Scientist: A tryptophan sits among the strands of this site, on a bacterial DUF2283 domain-containing protein, and the binder is a nanobody.

The target: METIRATIEWTPEIDRFVLWNDDLAGRAFVPEPFGDVTDNLLLELDEHEQETGRIVGVELAILEFDRWDDLPKLDLLWQLPGQEPLPLDELLRREQRRLRQQVARAASPA

The starting binder: EVQLQASGGGFVQPGGSLRLSCAASGSSIRNYIIGWFRQAPGKEREFVSAITYAGGERSYYADSVKGRFTISRDNSKNTVYLQMNSLRAEDTATYYCAPAHRFALGQSYDYWGQGTQVTVSS

This is the structural model for those sequences.
């Protein structure tokens, strides 16, 4: 099982959460849905716009995501800076809980 | 790889309208979430609006423009539009369009490419 360096990009205004494969930073890609149109694998493309078989990232509407059975089963461990590598589903469930809590606290001041 | 060019800016009085265009080349915009951002002098860039992939399109707006601006996509022209109505002085900025994903560390593509100036003044 391969370990890749990863980072998170979250754009709250549109609930766009991306788990980037930093080992492939800057590579061209195409989205391939695995659920709603907001939930995509980002598939690497070569210079001829052909899929290479590598995953540049995973994109989803993290706050609303609930189709865990549709999540692709990737043979990858994703390592965020300073953290232990995790399988995709474990990492995404943890981040979903964290972001939902963060949003809930912002909505209930004092 | 998609290349985006913003255009359609100009000078307009308060209450006026403009339509900005974000024309794409190199790839189809069908595969991208396209966003509009703006930056006034001395201020940080701020999100304005975004539209998701074709076939399941969703549109997003910053609170400051909601109800006044409308984003749309024309895949046959490979272009995203931002219709700006009821313009106010605080809408004065350089407007940029960009794909929502990140690029390699400063090497290939910049979300801020060339922008288009919108000036709203009485």
């Amino acid at each position: 099982m391969e370990t890749i360096r990863a980072t998170i990009e979250w754009t709250p205004e549109i609930d766009r959460f991306v788990l980037w494969n930093d080992d492939l930073a800057g590579r061209a890609f195409v989205p391939e849905p695995f659920g709603d149109v907001t939930d995509n694998l980002l598939l690497e493309l070569d210079e001829h716009e052909q899929e290479t078989g590598r995953i540049v990232g995973v994109e989803l509407a993290i706050l609303e995501f609930d189709r865990w059975d549709d999540l692709p089963k990737l043979d990858l461990l994703w390592q965020l800076p300073g953290q232990e590598p995790l399988p995709l589903d474990e990492l995404l469930r943890r981040e979903q809980r964290r972001l939902r809590q963060q949003v809930a606290r912002a909505a209930s001041p004092a | 790889e998609v290349q985006l060019q913003a255009s359609g800016g100009g000078f307009v009085q308060p209450g006026g309208s403009l339509r900005l265009s974000c024309a794409a080349s190199g790839s189809s915009i069908r595969n991208y979430i396209i966003g509009w951002f703006r930056q006034a002098p001395g201020k940080e860039r701020e999100f304005v609006s975004a539209i998701t992939y074709a076939g399941g399109e969703r549109s997003y707006y910053a609170d400051s423009v909601k109800g006044r601006f409308t984003i749309s996509r024309d895949n046959s022209k490979n272009t995203v539009y931002l219709q700006m109505n009821s313009l106010r002085a605080e809408d004065t900025a350089t407007y940029y369009c960009a794909p929502a994903h990140r690029f390699a560390l400063g090497q290939s593509y910049d979300y801020w490419g060339q922008g288009t100036q919108v000036t709203v003044s009485s």

Numbering runs sequentially along each chain, with no antibody scheme. Where do we begin?

Colleague: Every structure and binding outcome here comes from computation, not measurement. That tryptophan is target Trp20. The starting binder's CDR3 touches it, CDR1 and CDR2 meet target Val30 and Pro31, and framework Phe47 and Tyr60 cover target Ile14.

Scientist: Binder Arg58 in CDR2 forms a salt bridge with target Asp36 and touches Thr38. Does lysine in place of Arg58 help, hurt or neither?

Colleague: Neither, by prediction. Lysine pairs with target Glu64 instead, so one salt bridge may substitute for another. Arginine stays.

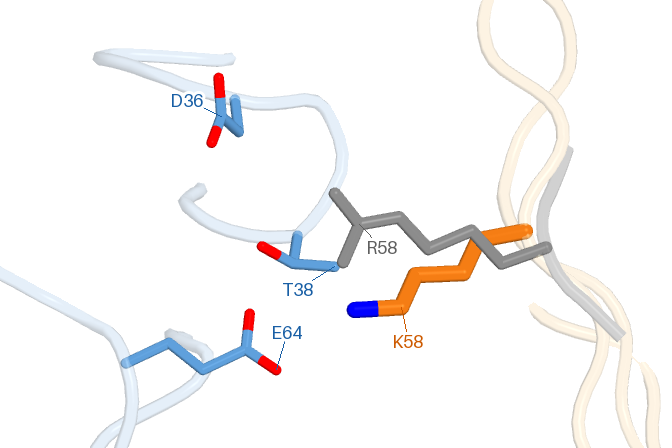
Lysine in place of Arg58 near target Asp36, Thr38 and Glu64, with the old side chain gray, the new orange and the target blue. Each close-up shows one of several predicted models, with close polar atoms joined by dashes; the text counts only contacts that most of the models share.

Scientist: Binder His101 in CDR3 rests against target Trp20 and Phe29. Does leucine in place of His101 outperform the current lead?

Colleague: No, it is predicted to underperform, with no reliable binding pose. In this setting, histidine's flat ring may suit those aromatics better.

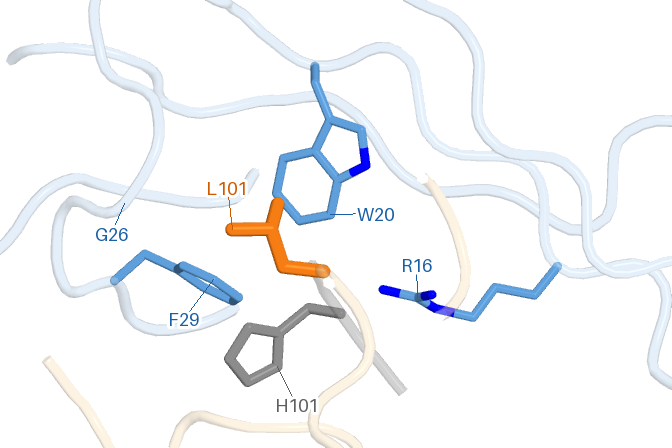
Leucine in place of His101, near target Trp20 and Phe29.

Scientist: Binder Tyr32 in CDR1 has no steady contact, while Tyr53 in CDR2 lies against target Pro31 and hydrogen-bonds to Glu59. What would you anticipate from alanine in place of Tyr32 with asparagine in place of Tyr53?

Colleague: A predicted decline, with no settled pose. Losing Tyr53's ring and reach could explain it, though Tyr32 may support its own loop.

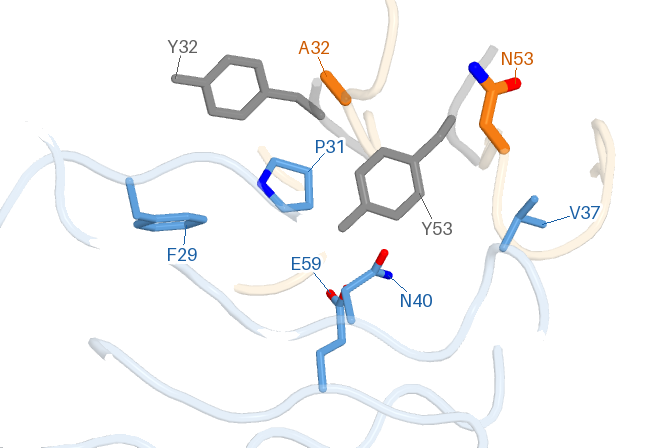
Alanine in place of Tyr32 and asparagine in place of Tyr53, overlaid on the earlier pose near target Pro31 and Glu59.

Scientist: Binder Ile33 in CDR1 grazes target Ile14, Arg16 and Glu59. If I introduce lysine in place of Ile33, does binding go down?

Colleague: Yes, predicted binding drops and the pose becomes uncertain. A positive charge may be unwelcome beside Arg16 and nonpolar Ile14.

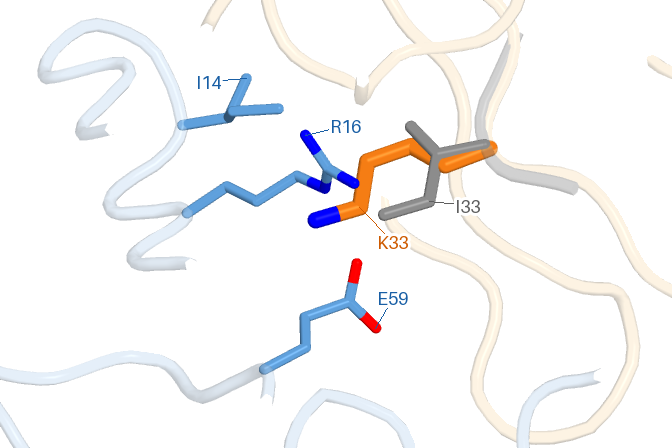
Lysine in place of Ile33, overlaid on the earlier pose near target Ile14, Arg16 and Glu59.

Scientist: Binder Phe103 in CDR3 has no steady contact. How do you rate arginine in place of Phe103, together with leucine in place of His101, giving up that ring against target Trp20 and Phe29?

Colleague: The pair helps greatly in the prediction and becomes the current lead. The pose shifts, and binder Ala100 leaves target Arg16. Leu101 nestles against target Ile14, Arg16, Val18 and Trp20. Arg103 lies along target Thr7, Glu9 and Trp20 and forms a salt bridge with Asp22. The backbones of binder Arg102 and Arg103 hydrogen-bond to target Glu9. Since leucine alone hurt, arginine probably anchors a pose where leucine fits, though arginine alone is untested.

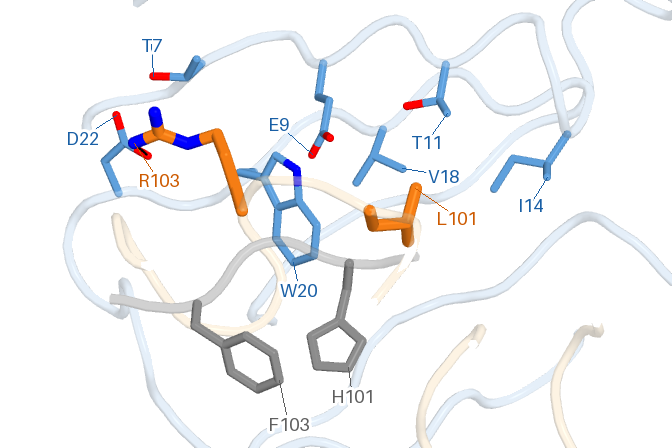
Leucine in place of His101 and arginine in place of Phe103, among target Glu9, Val18, Trp20 and Asp22.

Scientist: Binder Tyr53 still meets target Pro31 and Glu59, and Arg58 touches Thr38. Does tryptophan in place of Tyr53, with glutamate in place of Arg58, beat the current lead?

Colleague: No, it is predicted to fall far behind, without a dependable pose. Tryptophan lacks tyrosine's hydroxyl, and glutamate may be repelled by nearby target acids. Either could be responsible.

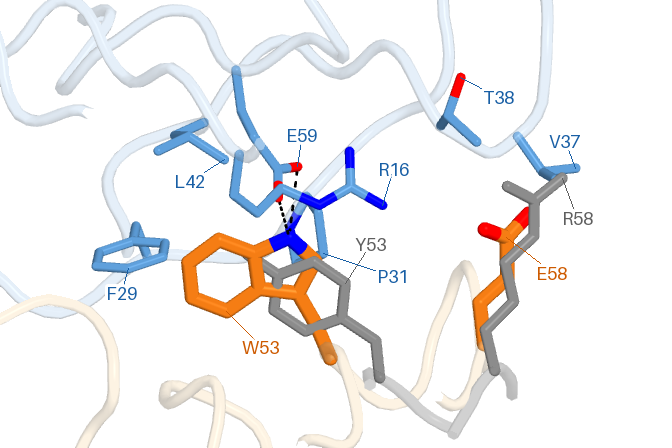
Tryptophan in place of Tyr53 and glutamate in place of Arg58, near target Pro31, Thr38 and Glu59.

Scientist: Binder Asn31 in CDR1 contacts target Val30 and Pro31. What do you expect from phenylalanine in place of Asn31, plus histidine in place of Tyr53, the partner of target Glu59?

Colleague: A large predicted decline. Phenylalanine keeps both contacts, and histidine keeps Pro31 and the hydrogen bond, but no longer packs against Glu59. Binder Ile33 and Leu101 both lose target Ile14, suggesting a looser fit overall.

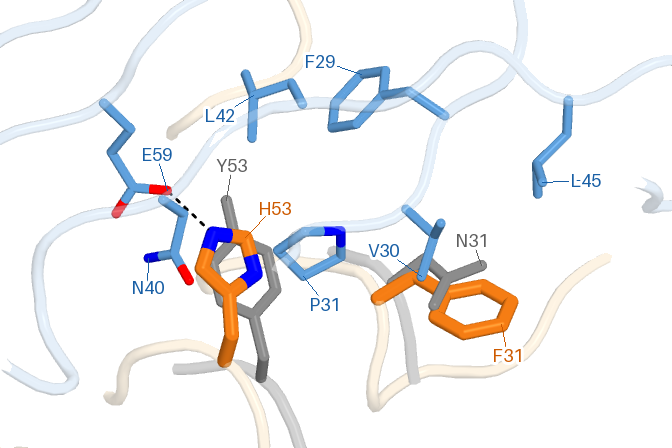
Phenylalanine in place of Asn31 and histidine in place of Tyr53, near target Val30, Pro31 and Glu59.

Scientist: Binder Gly106 in CDR3 brushes target Ala25 and Gly26. With glutamate in place of Gly106, and aspartate in place of Asn31 beside target Val30 and Pro31, does binding fall?

Colleague: Yes, sharply, in the prediction. Aspartate keeps only Pro31, glutamate finds no steady partner, and the same Ile14 contacts vanish. Extra negative charge may suit this acidic target poorly.

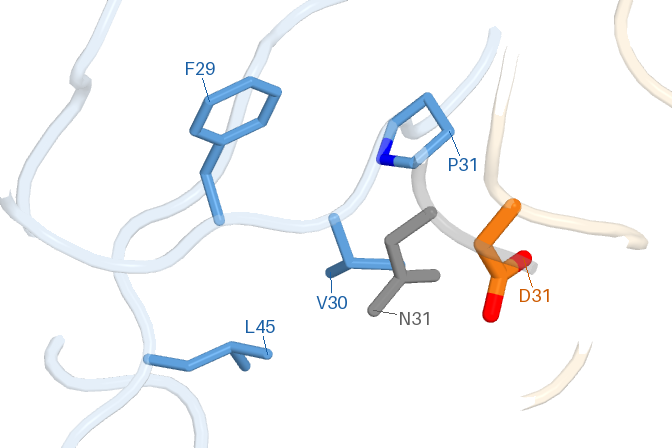
Aspartate in place of Asn31, near target Val30 and Pro31.

Scientist: Binder Leu105 and Gly106 both skim target Gly26. Does phenylalanine in place of Leu105, with leucine in place of Gly106, help or hurt?

Colleague: It is predicted to hurt badly, and no convincing pose emerges. The added bulk may crowd the target loop, or CDR3 may need glycine's flexibility.

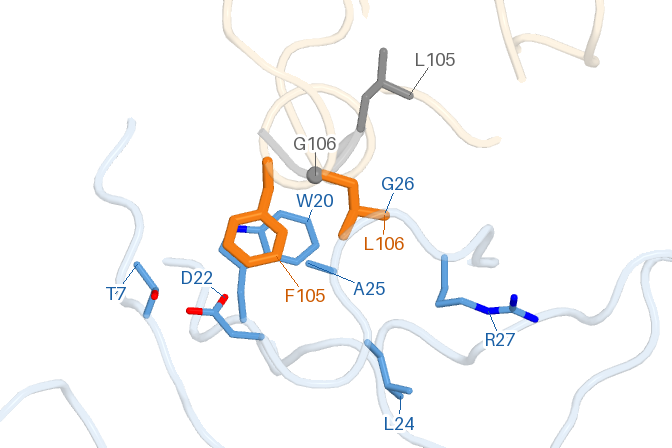
Phenylalanine in place of Leu105 and leucine in place of Gly106, overlaid on the earlier pose near target Ala25 and Gly26.

Scientist: Binder Arg102 holds target Glu9 through its backbone. Is it fair to say tyrosine in place of Arg102 outperforms the current lead?

Colleague: No, predicted binding is far weaker, with no trustworthy pose. Tyrosine could make the same backbone bond, so the contacts don't explain this.

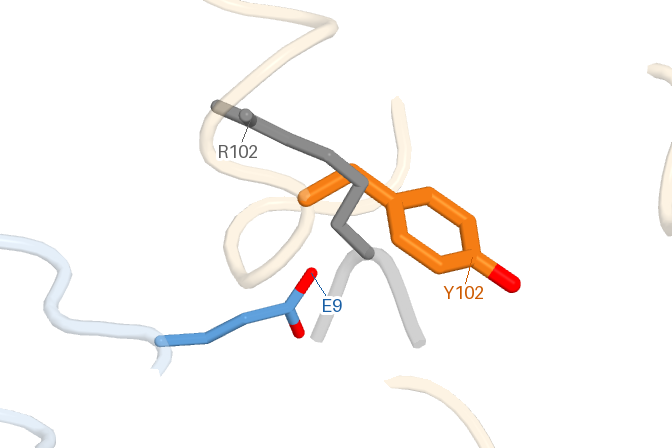
Tyrosine in place of Arg102, near target Glu9.

Scientist: Binder Gly56 in CDR2 just reaches target Val37. What about valine in place of Gly56, with glutamate in place of Arg102, at that backbone bond to target Glu9?

Colleague: Essentially no predicted difference, so the current lead stands. Valine only grazes Val37, and glutamate keeps the bond despite the like charge nearby. That suggests position 102 needn't be positive.

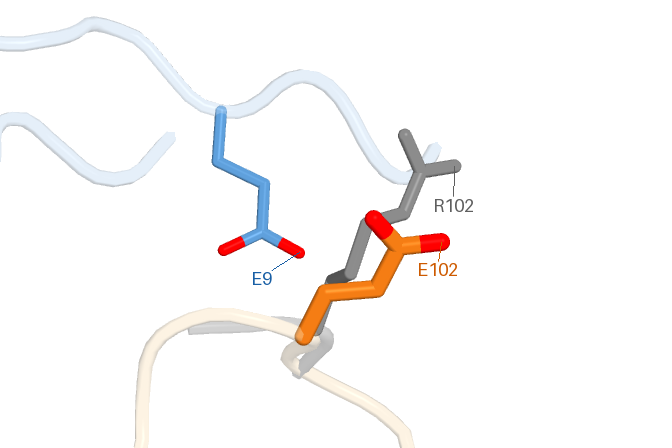
Glutamate in place of Arg102, near target Glu9.

Scientist: Binder Ile33 now packs against target Ile14 and Arg16, and Tyr53 against Pro31 and Glu59. If I introduce valine in place of Ile33 and threonine in place of Tyr53, does binding go down?

Colleague: Yes, the computed drop is large. Valine hardly reaches its neighbours, and threonine keeps Pro31 but loses Glu59. Both seem too short, though their effects can't be separated.

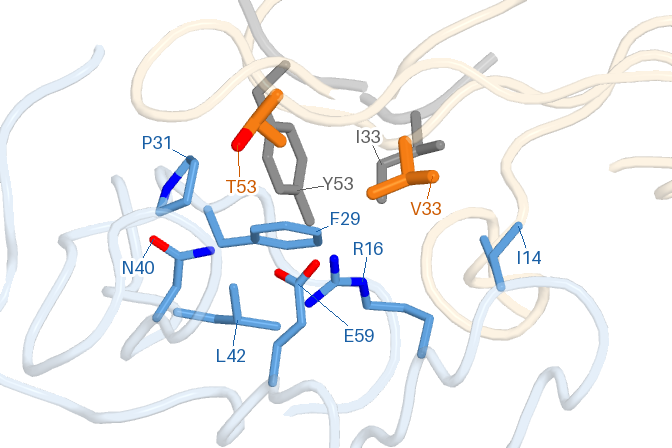
Valine in place of Ile33 and threonine in place of Tyr53, near target Ile14, Arg16, Pro31 and Glu59.

Scientist: Rate serine in place of Gly56, at the edge of target Val37, with proline in place of Arg102, which bonds to target Glu9.

Colleague: It hurts greatly, by prediction. Serine settles against Val37, but the pose shifts and both backbone bonds to Glu9 disappear. Proline, lacking a backbone NH, is the likelier cause.

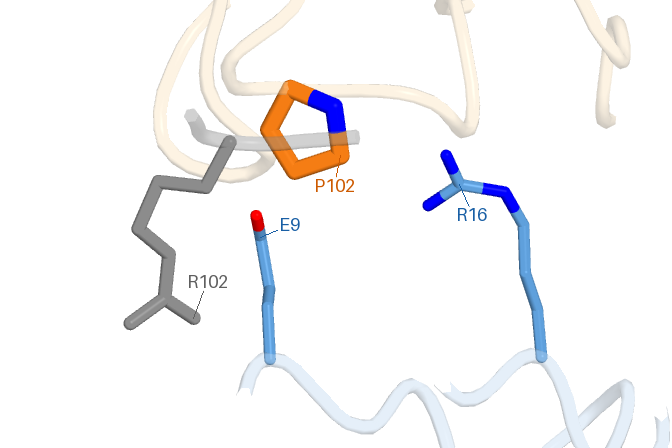
Proline in place of Arg102, near target Glu9 and Arg16.

Scientist: Binder Ala104 in CDR3 sits against target Phe29. Does tyrosine in place of Ala104 come out ahead?

Colleague: No, it is predicted to trail by a wide margin. Tyrosine lies on target Trp20 instead, while binder Asn31 loses Pro31 and Arg103 stops packing against Glu9. The ring probably displaces its neighbours.

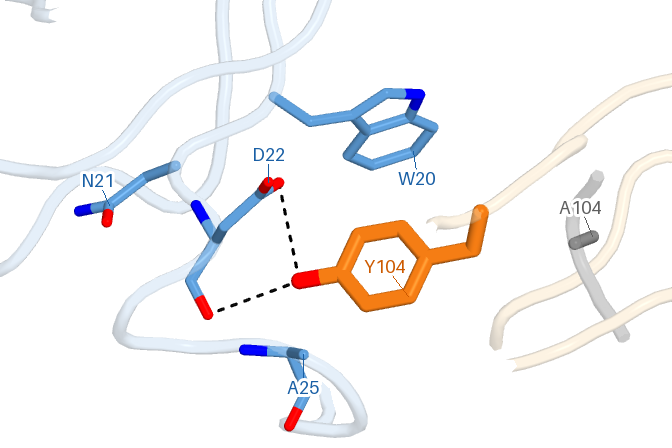
Tyrosine in place of Ala104 near target Trp20, with the old binder overlaid on the new pose.

Scientist: What would you anticipate from leucine in place of Gly56, which has only that faint contact with target Val37?

Colleague: A predicted improvement, making it the current lead. Leucine covers target Pro31 and Pro33, and binder Asn31 and Tyr53 gain contact with Phe29. It apparently reaches nonpolar proline rings that the shorter valine and serine miss.

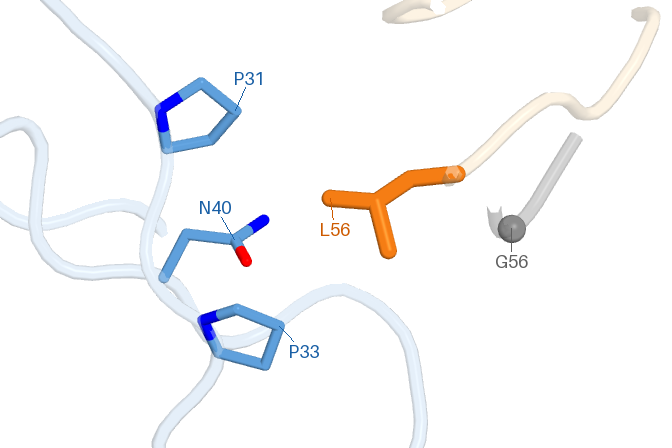
Leucine in place of Gly56, near target Pro31 and Pro33.

Scientist: Binder Asn31 now hydrogen-bonds to target Phe29's backbone and touches Val30 and Pro31, while Arg102 still holds Glu9. With leucine in place of Asn31 and leucine in place of Arg102, does binding drop?

Colleague: Yes, predicted binding drops. Leu102 keeps its backbone bond, but Leu31 only brushes target Phe29 and Glu49. Losing asparagine's hydrogen bond and snug fit is the likelier cost.

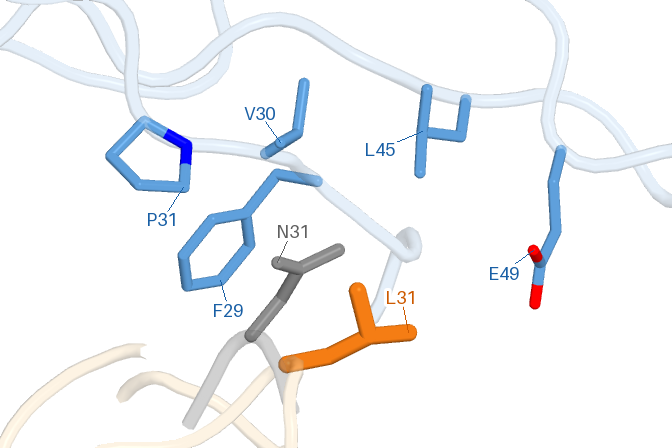
Leucine in place of Asn31, near target Phe29, Val30, Pro31 and Glu49.

Scientist: Which design is best overall?

Colleague: The one carrying Leu56, Leu101 and Arg103, predicted to bind far better than the start, with a confidently modelled interface.

Its sequence: EVQLQASGGGFVQPGGSLRLSCAASGSSIRNYIIGWFRQAPGKEREFVSAITYAGLERSYYADSVKGRFTISRDNSKNTVYLQMNSLRAEDTATYYCAPALRRALGQSYDYWGQGTQVTVSS

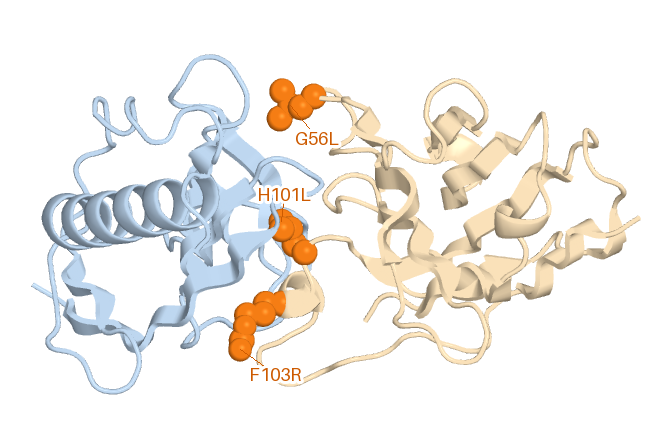
The final complex, with the target pale blue, the binder pale orange and side chains differing from the start as orange spheres.

Scientist: So what does this target want?

Colleague: The predictions favor binder Leu101 on the nonpolar patch of target Ile14, Val18 and Trp20, paired with Arg103 along Thr7, Glu9 and Trp20. They favor backbone bonds from binder positions 102 and 103 to target Glu9, and small Ala104 against Trp20 and Phe29. Binder Leu56 covers the two target prolines, Tyr53 bridges Pro31 and Glu59, and polar Asn31 meets Phe29's backbone. Binder Ile33, Phe47 and Tyr60 surround target Ile14.

They disfavor lysine at binder position 33 and tyrosine at 102 or 104. On the weaker evidence of paired changes, also avoid proline at 102, extra bulk at 105 and 106, and replacing Asn31 or Tyr53.